The target is the flagellar assembly protein FliW from Sporomusaceae.

Target sequence: MKIQSTRFGELNVSEDDVIYFSKGLPGFAEEQRFALLPQGEESPFFFLQSTQDPNLTFLLVDPFSFFKEYHFEIDDKLVVQLGLSSEQPPMALCIVNVPQGKTQDMTANLSAPIIINRFARLGRQVVLTDTSYSLRQRLYLSKEEGGQ

Starting nanobody, numbered sequentially rather than by an antibody scheme: QVQLQESGGGLVQAGGSLRLSCAASGGTDGIFYMGWFRQAPGKEREFVAASFWLFGTTYYADSVRGRFTISRDNAKNTVYLEMNSLKPEDTAVYYCAAETFTDGAGVLPRPLEFWGQGTQVTVSS

Every structure and binding effect described here is computed, not measured.

## Round 1: F52Y/G104L

Binding after F52Y/G104L is predicted to be weaker, so the starting nanobody remains the working design. In CDR2, Y52 rests against target F8 and F47 as phenylalanine does, but brings a polar hydroxyl to these nonpolar rings. In CDR3, L104 finds no steady partner, whereas glycine grazes target N97. Elsewhere, new hydrogen bonds form but packing is lost, including that of binder F101 on target L59. Either swap could be responsible.

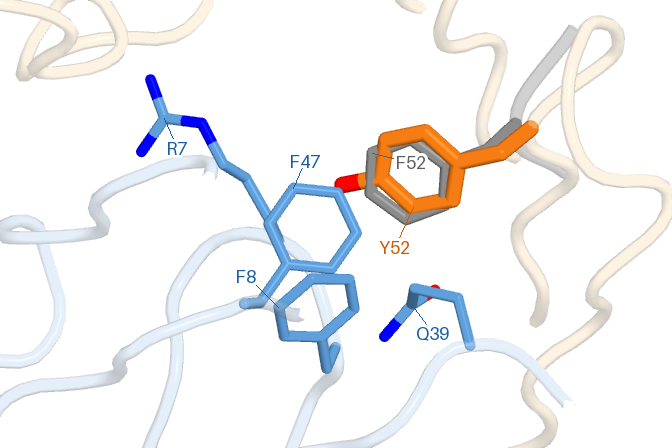
F52Y, with the old side chain in gray, the new one in orange, and target R7, F8, Q39 and F47 in blue. Only one of the repeated predictions is pictured each time, with dashes for its possible hydrogen bonds; some don't hold up in repeat predictions, and the text doesn't count them.

## Round 2: G106Y/L112M

Predicted affinity for the target after G106Y/L112M: sharply reduced. In the working design, G106 lies lightly against two target strands, at T57 to L59 and I95 to N97, while L112 leans on target T6. The variant yields no reliable bound structure. A tyrosine ring may not fit where glycine sits, though the methionine could also contribute.

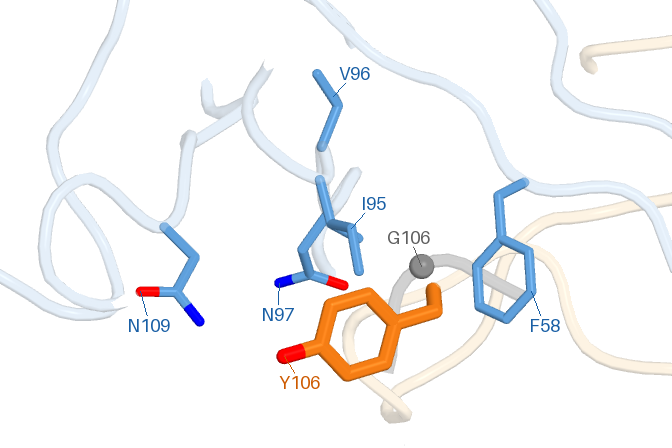
G106Y beside target F58, I95, V96 and N97.

## Round 3: D29T/L108Y

The computed effect of D29T/L108Y on binding, judged against the working design, is a large reduction. D29 in CDR1 only brushes target G101, but binder L108 packs against target R7 and T57 and shares a backbone hydrogen bond with the latter. Crowding by the larger tyrosine is therefore the likelier cause, although the new complex is too uncertain to show it.

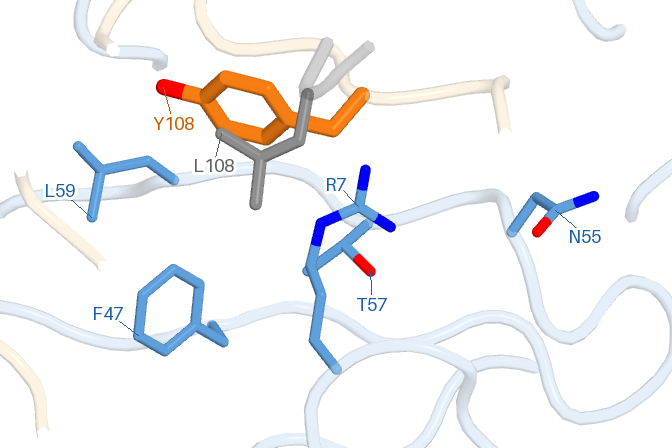
L108Y among target R7, F47, N55, T57 and L59.

## Round 4: F52Y/L108V

Binding after F52Y/L108V is expected to be much weaker, and the binder cannot be placed with confidence. Valine is shorter than leucine and branches nearer the backbone, so it may fill the space by target R7 and T57 poorly. Its effect cannot be separated from that of the hydroxyl added at binder position 52.

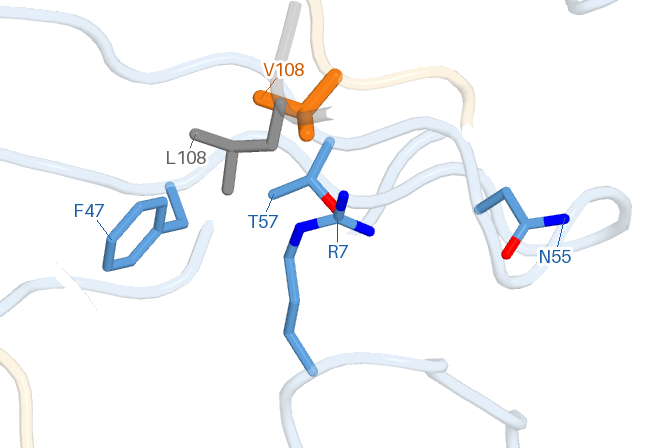
L108V with target R7, F47, N55 and T57.

## Round 5: F52M/D103T

Modelled affinity after F52M/D103T is greatly reduced. Flexible methionine replaces the ring that meets target F8 and F47, and threonine removes a charge at the fringe of target N97. Lost aromatic packing is a reasonable explanation, but there is no dependable structure to check it against.

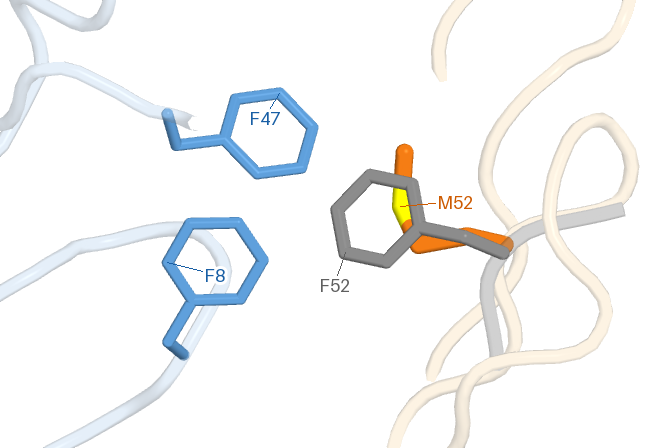
F52M next to target F8 and F47.

## Round 6: Y33H/G106A

The predicted effect of Y33H/G106A is a large reduction in binding, again without a trustworthy pose. Y33 in CDR1 lies against target R7 and hydrogen-bonds to its backbone, which the shorter histidine may not reach. Alanine adds only a methyl group at binder position 106, but even that could be too much so close to the target strands.

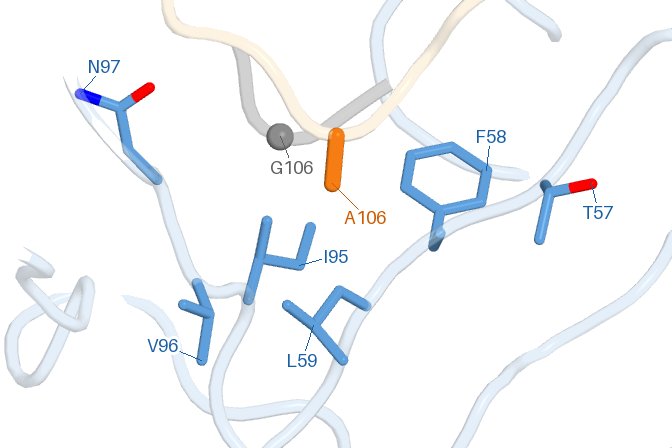
G106A against target T57 to L59 and I95 to N97.

## Round 7: D29E/P109S

Binding after D29E/P109S is predicted to be stronger, and both swaps enter the working design. Binder position 29 stays peripheral, with glutamate skimming target Q100 and K102. In CDR3, P109 only grazes target N55, whereas S109 settles against target F28, and binder P111 now packs against N55. Removing the constraint of a proline ring may let the loop seat better, though neither swap is tested alone.

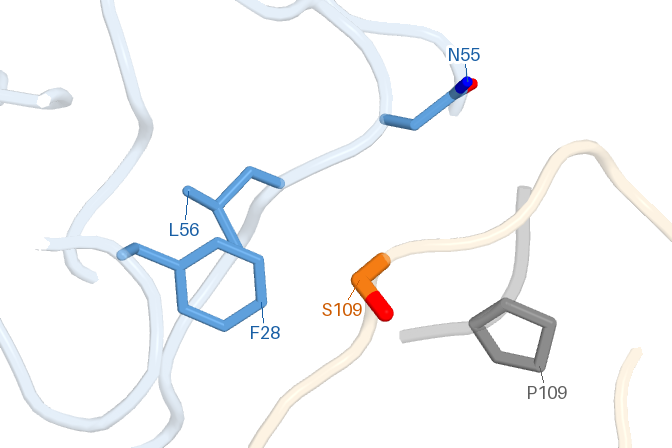
P109S near target F28, N55 and L56, with the old binder laid onto the new pose.

## Round 8: E29Q/E99G

Computed affinity after E29Q/E99G: greatly reduced. Neither new residue keeps a steady target contact. Binder E29 has little to lose, but E99 forms a salt bridge with target R7, and removing that charge pair is the probable cause. A backbone hydrogen bond between binder G106 and target L59 also disappears, suggesting a wider disturbance of CDR3.

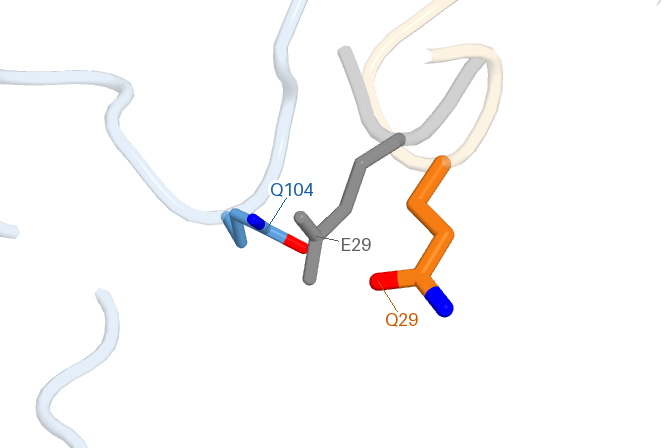
E29Q and target Q104, with the old binder superimposed on the new pose.

## Round 9: A105T/R110G

The modelled effect of A105T/R110G on binding is an improvement, and both swaps are carried forward. T105 gives up alanine's backbone hydrogen bond to target N97 and only brushes that strand. G110 keeps the bond that arginine makes to target R7, since it comes from the binder's backbone. Binder F52 and L108 gain packing on target L59, while P111 loosens from target N55. Removing a positive charge near R7 may relieve repulsion, but the gain belongs to the pair.

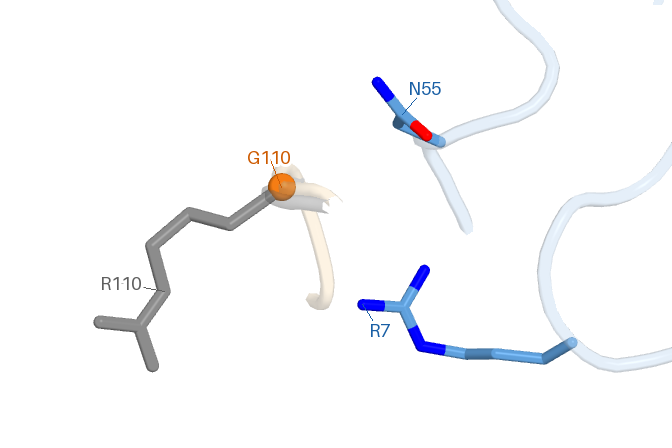
R110G beside target R7 and N55.

## Round 10: T57S/G104I

Binding after T57S/G104I is predicted to be weaker. Binder T57 both packs against and hydrogen-bonds to target Q39, which serine here scarcely reaches. I104 loses the backbone hydrogen bond that G104 now makes with target V98 and offers only glancing contacts in return. Like leucine in round 1, a bulky side chain at 104 finds nothing firm to rest on.

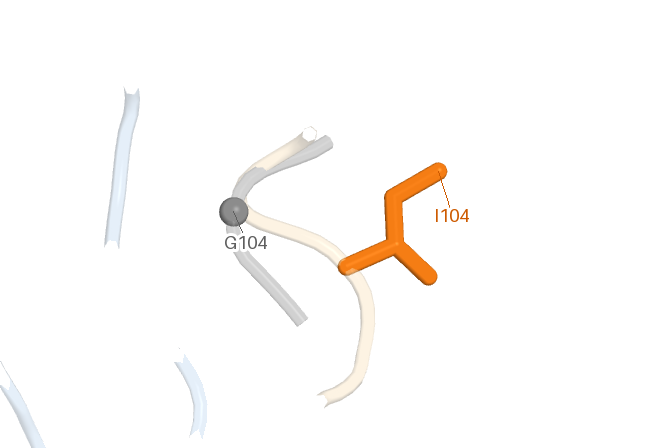
G104I, with the old binder laid onto the new pose and no target residue close enough to draw.

## Round 11: A50Y/P111T

Expected affinity after A50Y/P111T is sharply reduced. Y50 reaches target F8, where alanine only grazes target R7, and binder position 111 remains marginal. However, binder F55 loses its packing on target Q39, F47 and L59. The added ring may displace CDR2, gaining a contact at the expense of more valuable ones.

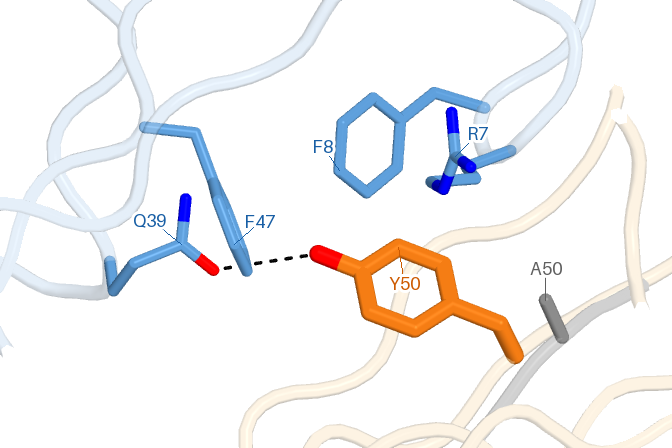
A50Y among target R7, F8, Q39 and F47.

## Round 12: E29S/L108Q

Against the working design, the predicted effect of E29S/L108Q is a large reduction in binding. S29 stays at the edge of the interface. Q108 keeps the backbone bond to target T57 and the contact with R7, but loses leucine's packing on target T57 and L59. A polar amide probably suits this surface poorly. Together with rounds 3 and 4, this suggests that both the shape and the hydrophobicity of leucine matter.

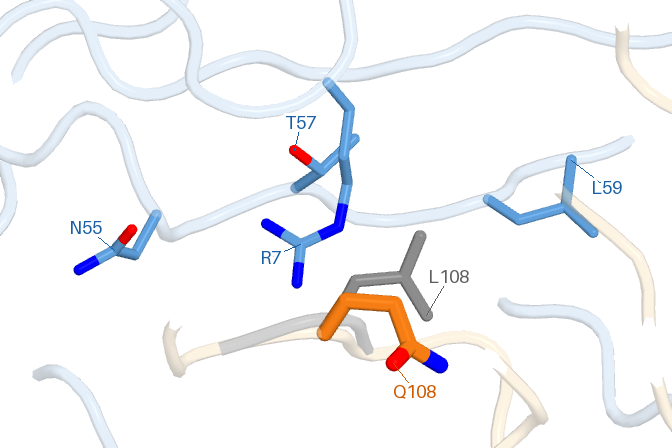
L108Q with target R7, N55, T57 and L59.

## Round 13: F55E/G106Y

Binding after F55E/G106Y is computed to be much weaker. Binder F55 spans target Q39, F45, F47 and L59, whereas glutamate keeps only F45 and puts a charge on a largely nonpolar patch. Y106 lies against target I95 and N97 but forfeits glycine's backbone hydrogen bonds to target L59 and V96. Both losses plausibly contribute.

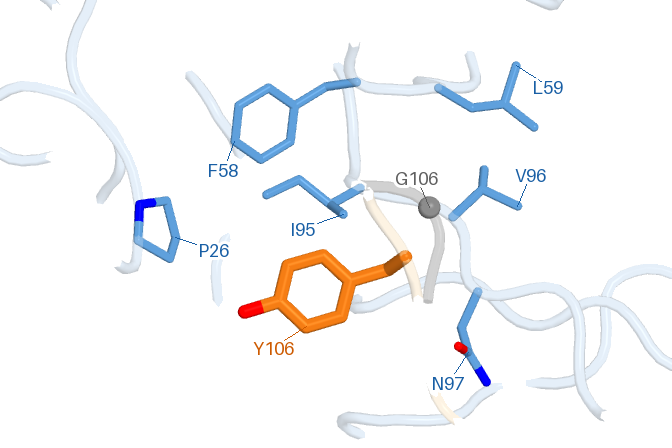
G106Y beside target F58, L59, I95, V96 and N97.

## Round 14: Y59L/G106L

Predicted affinity after Y59L/G106L: greatly reduced. Leucine at binder position 59 still meets target F8 but has no hydroxyl to bond with target Q39. L106 loses the backbone bonds to target L59 and V96, and nearby G104 loses its bond to target V98. Every replacement of G106 so far accompanies a large loss, which suggests that a side chain there keeps the backbones apart.

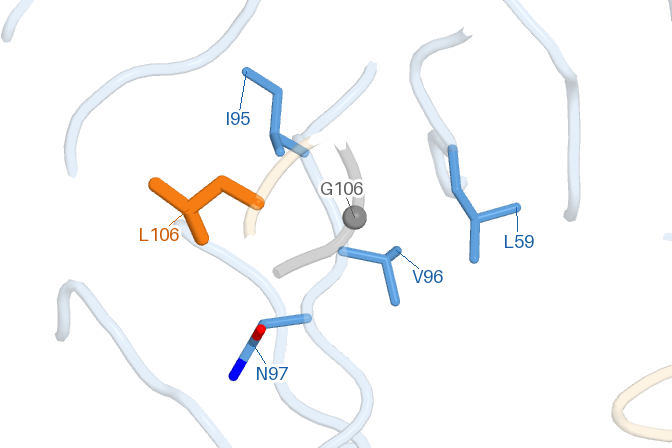
G106L near target L59, I95, V96 and N97.

## Round 15: T57S/S109T

The modelled effect of T57S/S109T on binding is about neutral, and the working design stays as it is. S57 loses threonine's packing on target Q39 but this time keeps the hydrogen bond. T109 touches target F28 as serine does. Some packing elsewhere is lost at little apparent cost. The tolerance of T57S here points to G104I as the likelier source of the loss in round 10.

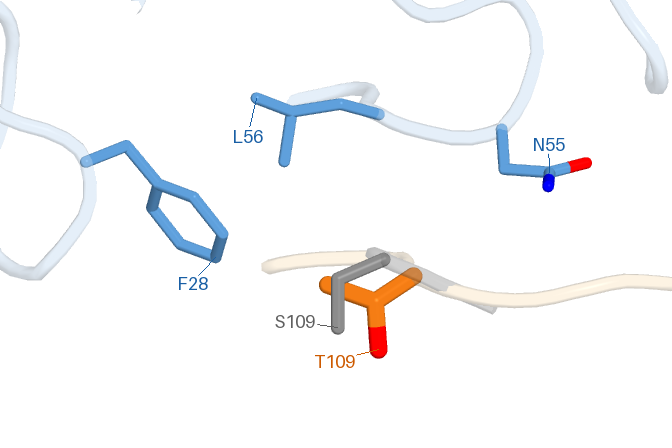
S109T with target F28, N55 and L56.

## Round 16: G30N/Y33S

Binding after G30N/Y33S is expected to be weaker. N30 gains packing against target Q100, but S33 loses both tyrosine's contact with target R7 and the hydrogen bond to its backbone. Binder F52 and E99 pick up packing on that arginine, apparently without making up the difference.

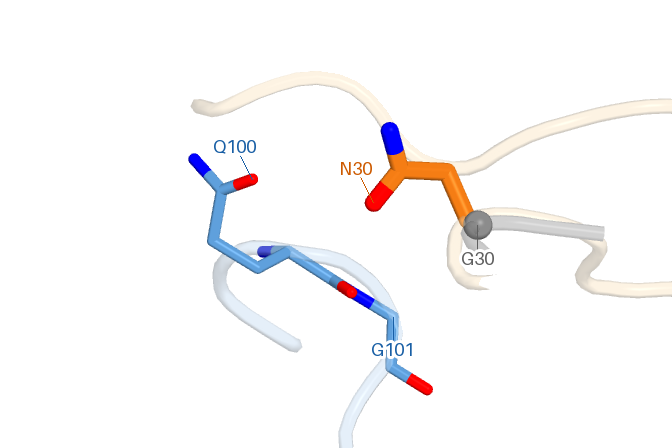
G30N beside target Q100 and G101.

## Round 17: T102R/V107I

Computed affinity after T102R/V107I is improved, and both swaps join the working design. Binder position 102 has no steady target contact before or after. I107 retains valine's contacts with target F28 and F58, and with its extra carbon also reaches I95. Better filling of this hydrophobic patch probably outweighs some lost CDR2 packing, although an indirect contribution from R102 is possible.

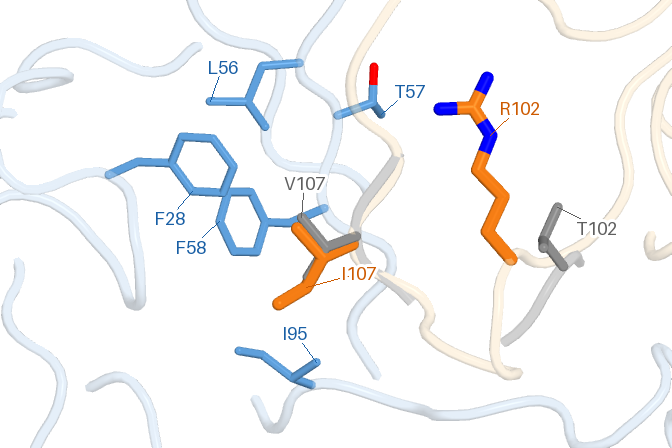
T102R/V107I, with target F28, L56, T57, F58 and I95.

## Round 18: F52Y/S109R

The predicted effect of F52Y/S109R on binding is a reduction, so neither swap is kept. Y52 stays against target F8 and F47 but loses the contact that F52 now makes with target R7. R109 still meets target F28, while binder I107 loses its packing on target I95. The long arginine may shift CDR3, but F52Y is also suspect, since every pair containing it fares worse.

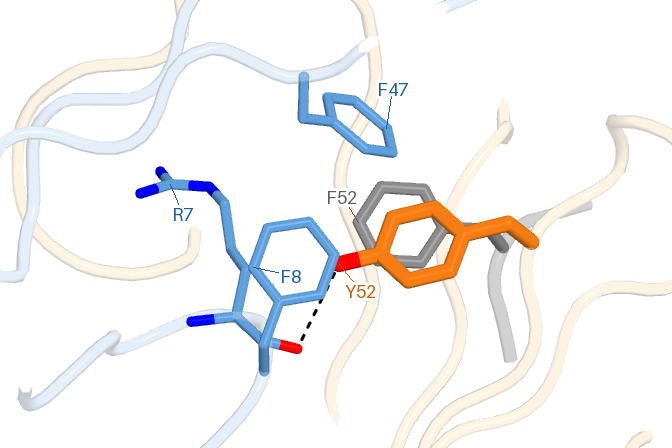
F52Y among target R7, F8 and F47.

## What the target wants from a binder

The best design is that of round 17, which carries D29E/T102R/A105T/V107I/P109S/R110G. It has a confidently modelled interface and is predicted to bind far better than the starting nanobody.

Final sequence: QVQLQESGGGLVQAGGSLRLSCAASGGTEGIFYMGWFRQAPGKEREFVAASFWLFGTTYYADSVRGRFTISRDNAKNTVYLEMNSLKPEDTAVYYCAAETFRDGTGILSGPLEFWGQGTQVTVSS

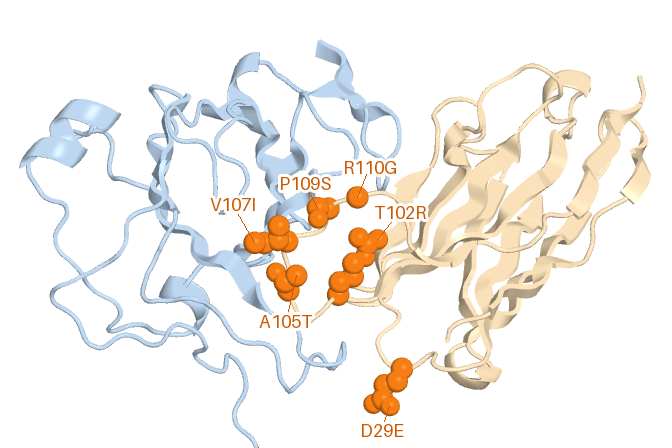
The whole final complex, with the target in pale blue, the binder in pale orange and the side chains that differ from the start as orange spheres.

Because the swaps come in pairs, preferences at single positions are inferences. The predictions favor a CDR3 whose backbone bonds directly to the target's, with G104 at target V98, G106 at target L59 and V96, and L108 at target T57. They also favor well-fitted aliphatic side chains: leucine at 108, and isoleucine at 107 against target F28, F58 and I95. Small residues suit the next binder positions, serine or threonine at 109 and glycine at 110.

Around target R7, the predictions favor the binder's acidic E99 and hydrogen-bonding Y33. On the patch formed by target F8, Q39, F45 and F47, they favor the CDR2 aromatics F52, F55 and Y59. The changes they disfavor are bulk at binder positions 50 and 104, side chains at 106, replacement of L108, loss of the partners of target R7, and added polarity or lost rings among the CDR2 aromatics.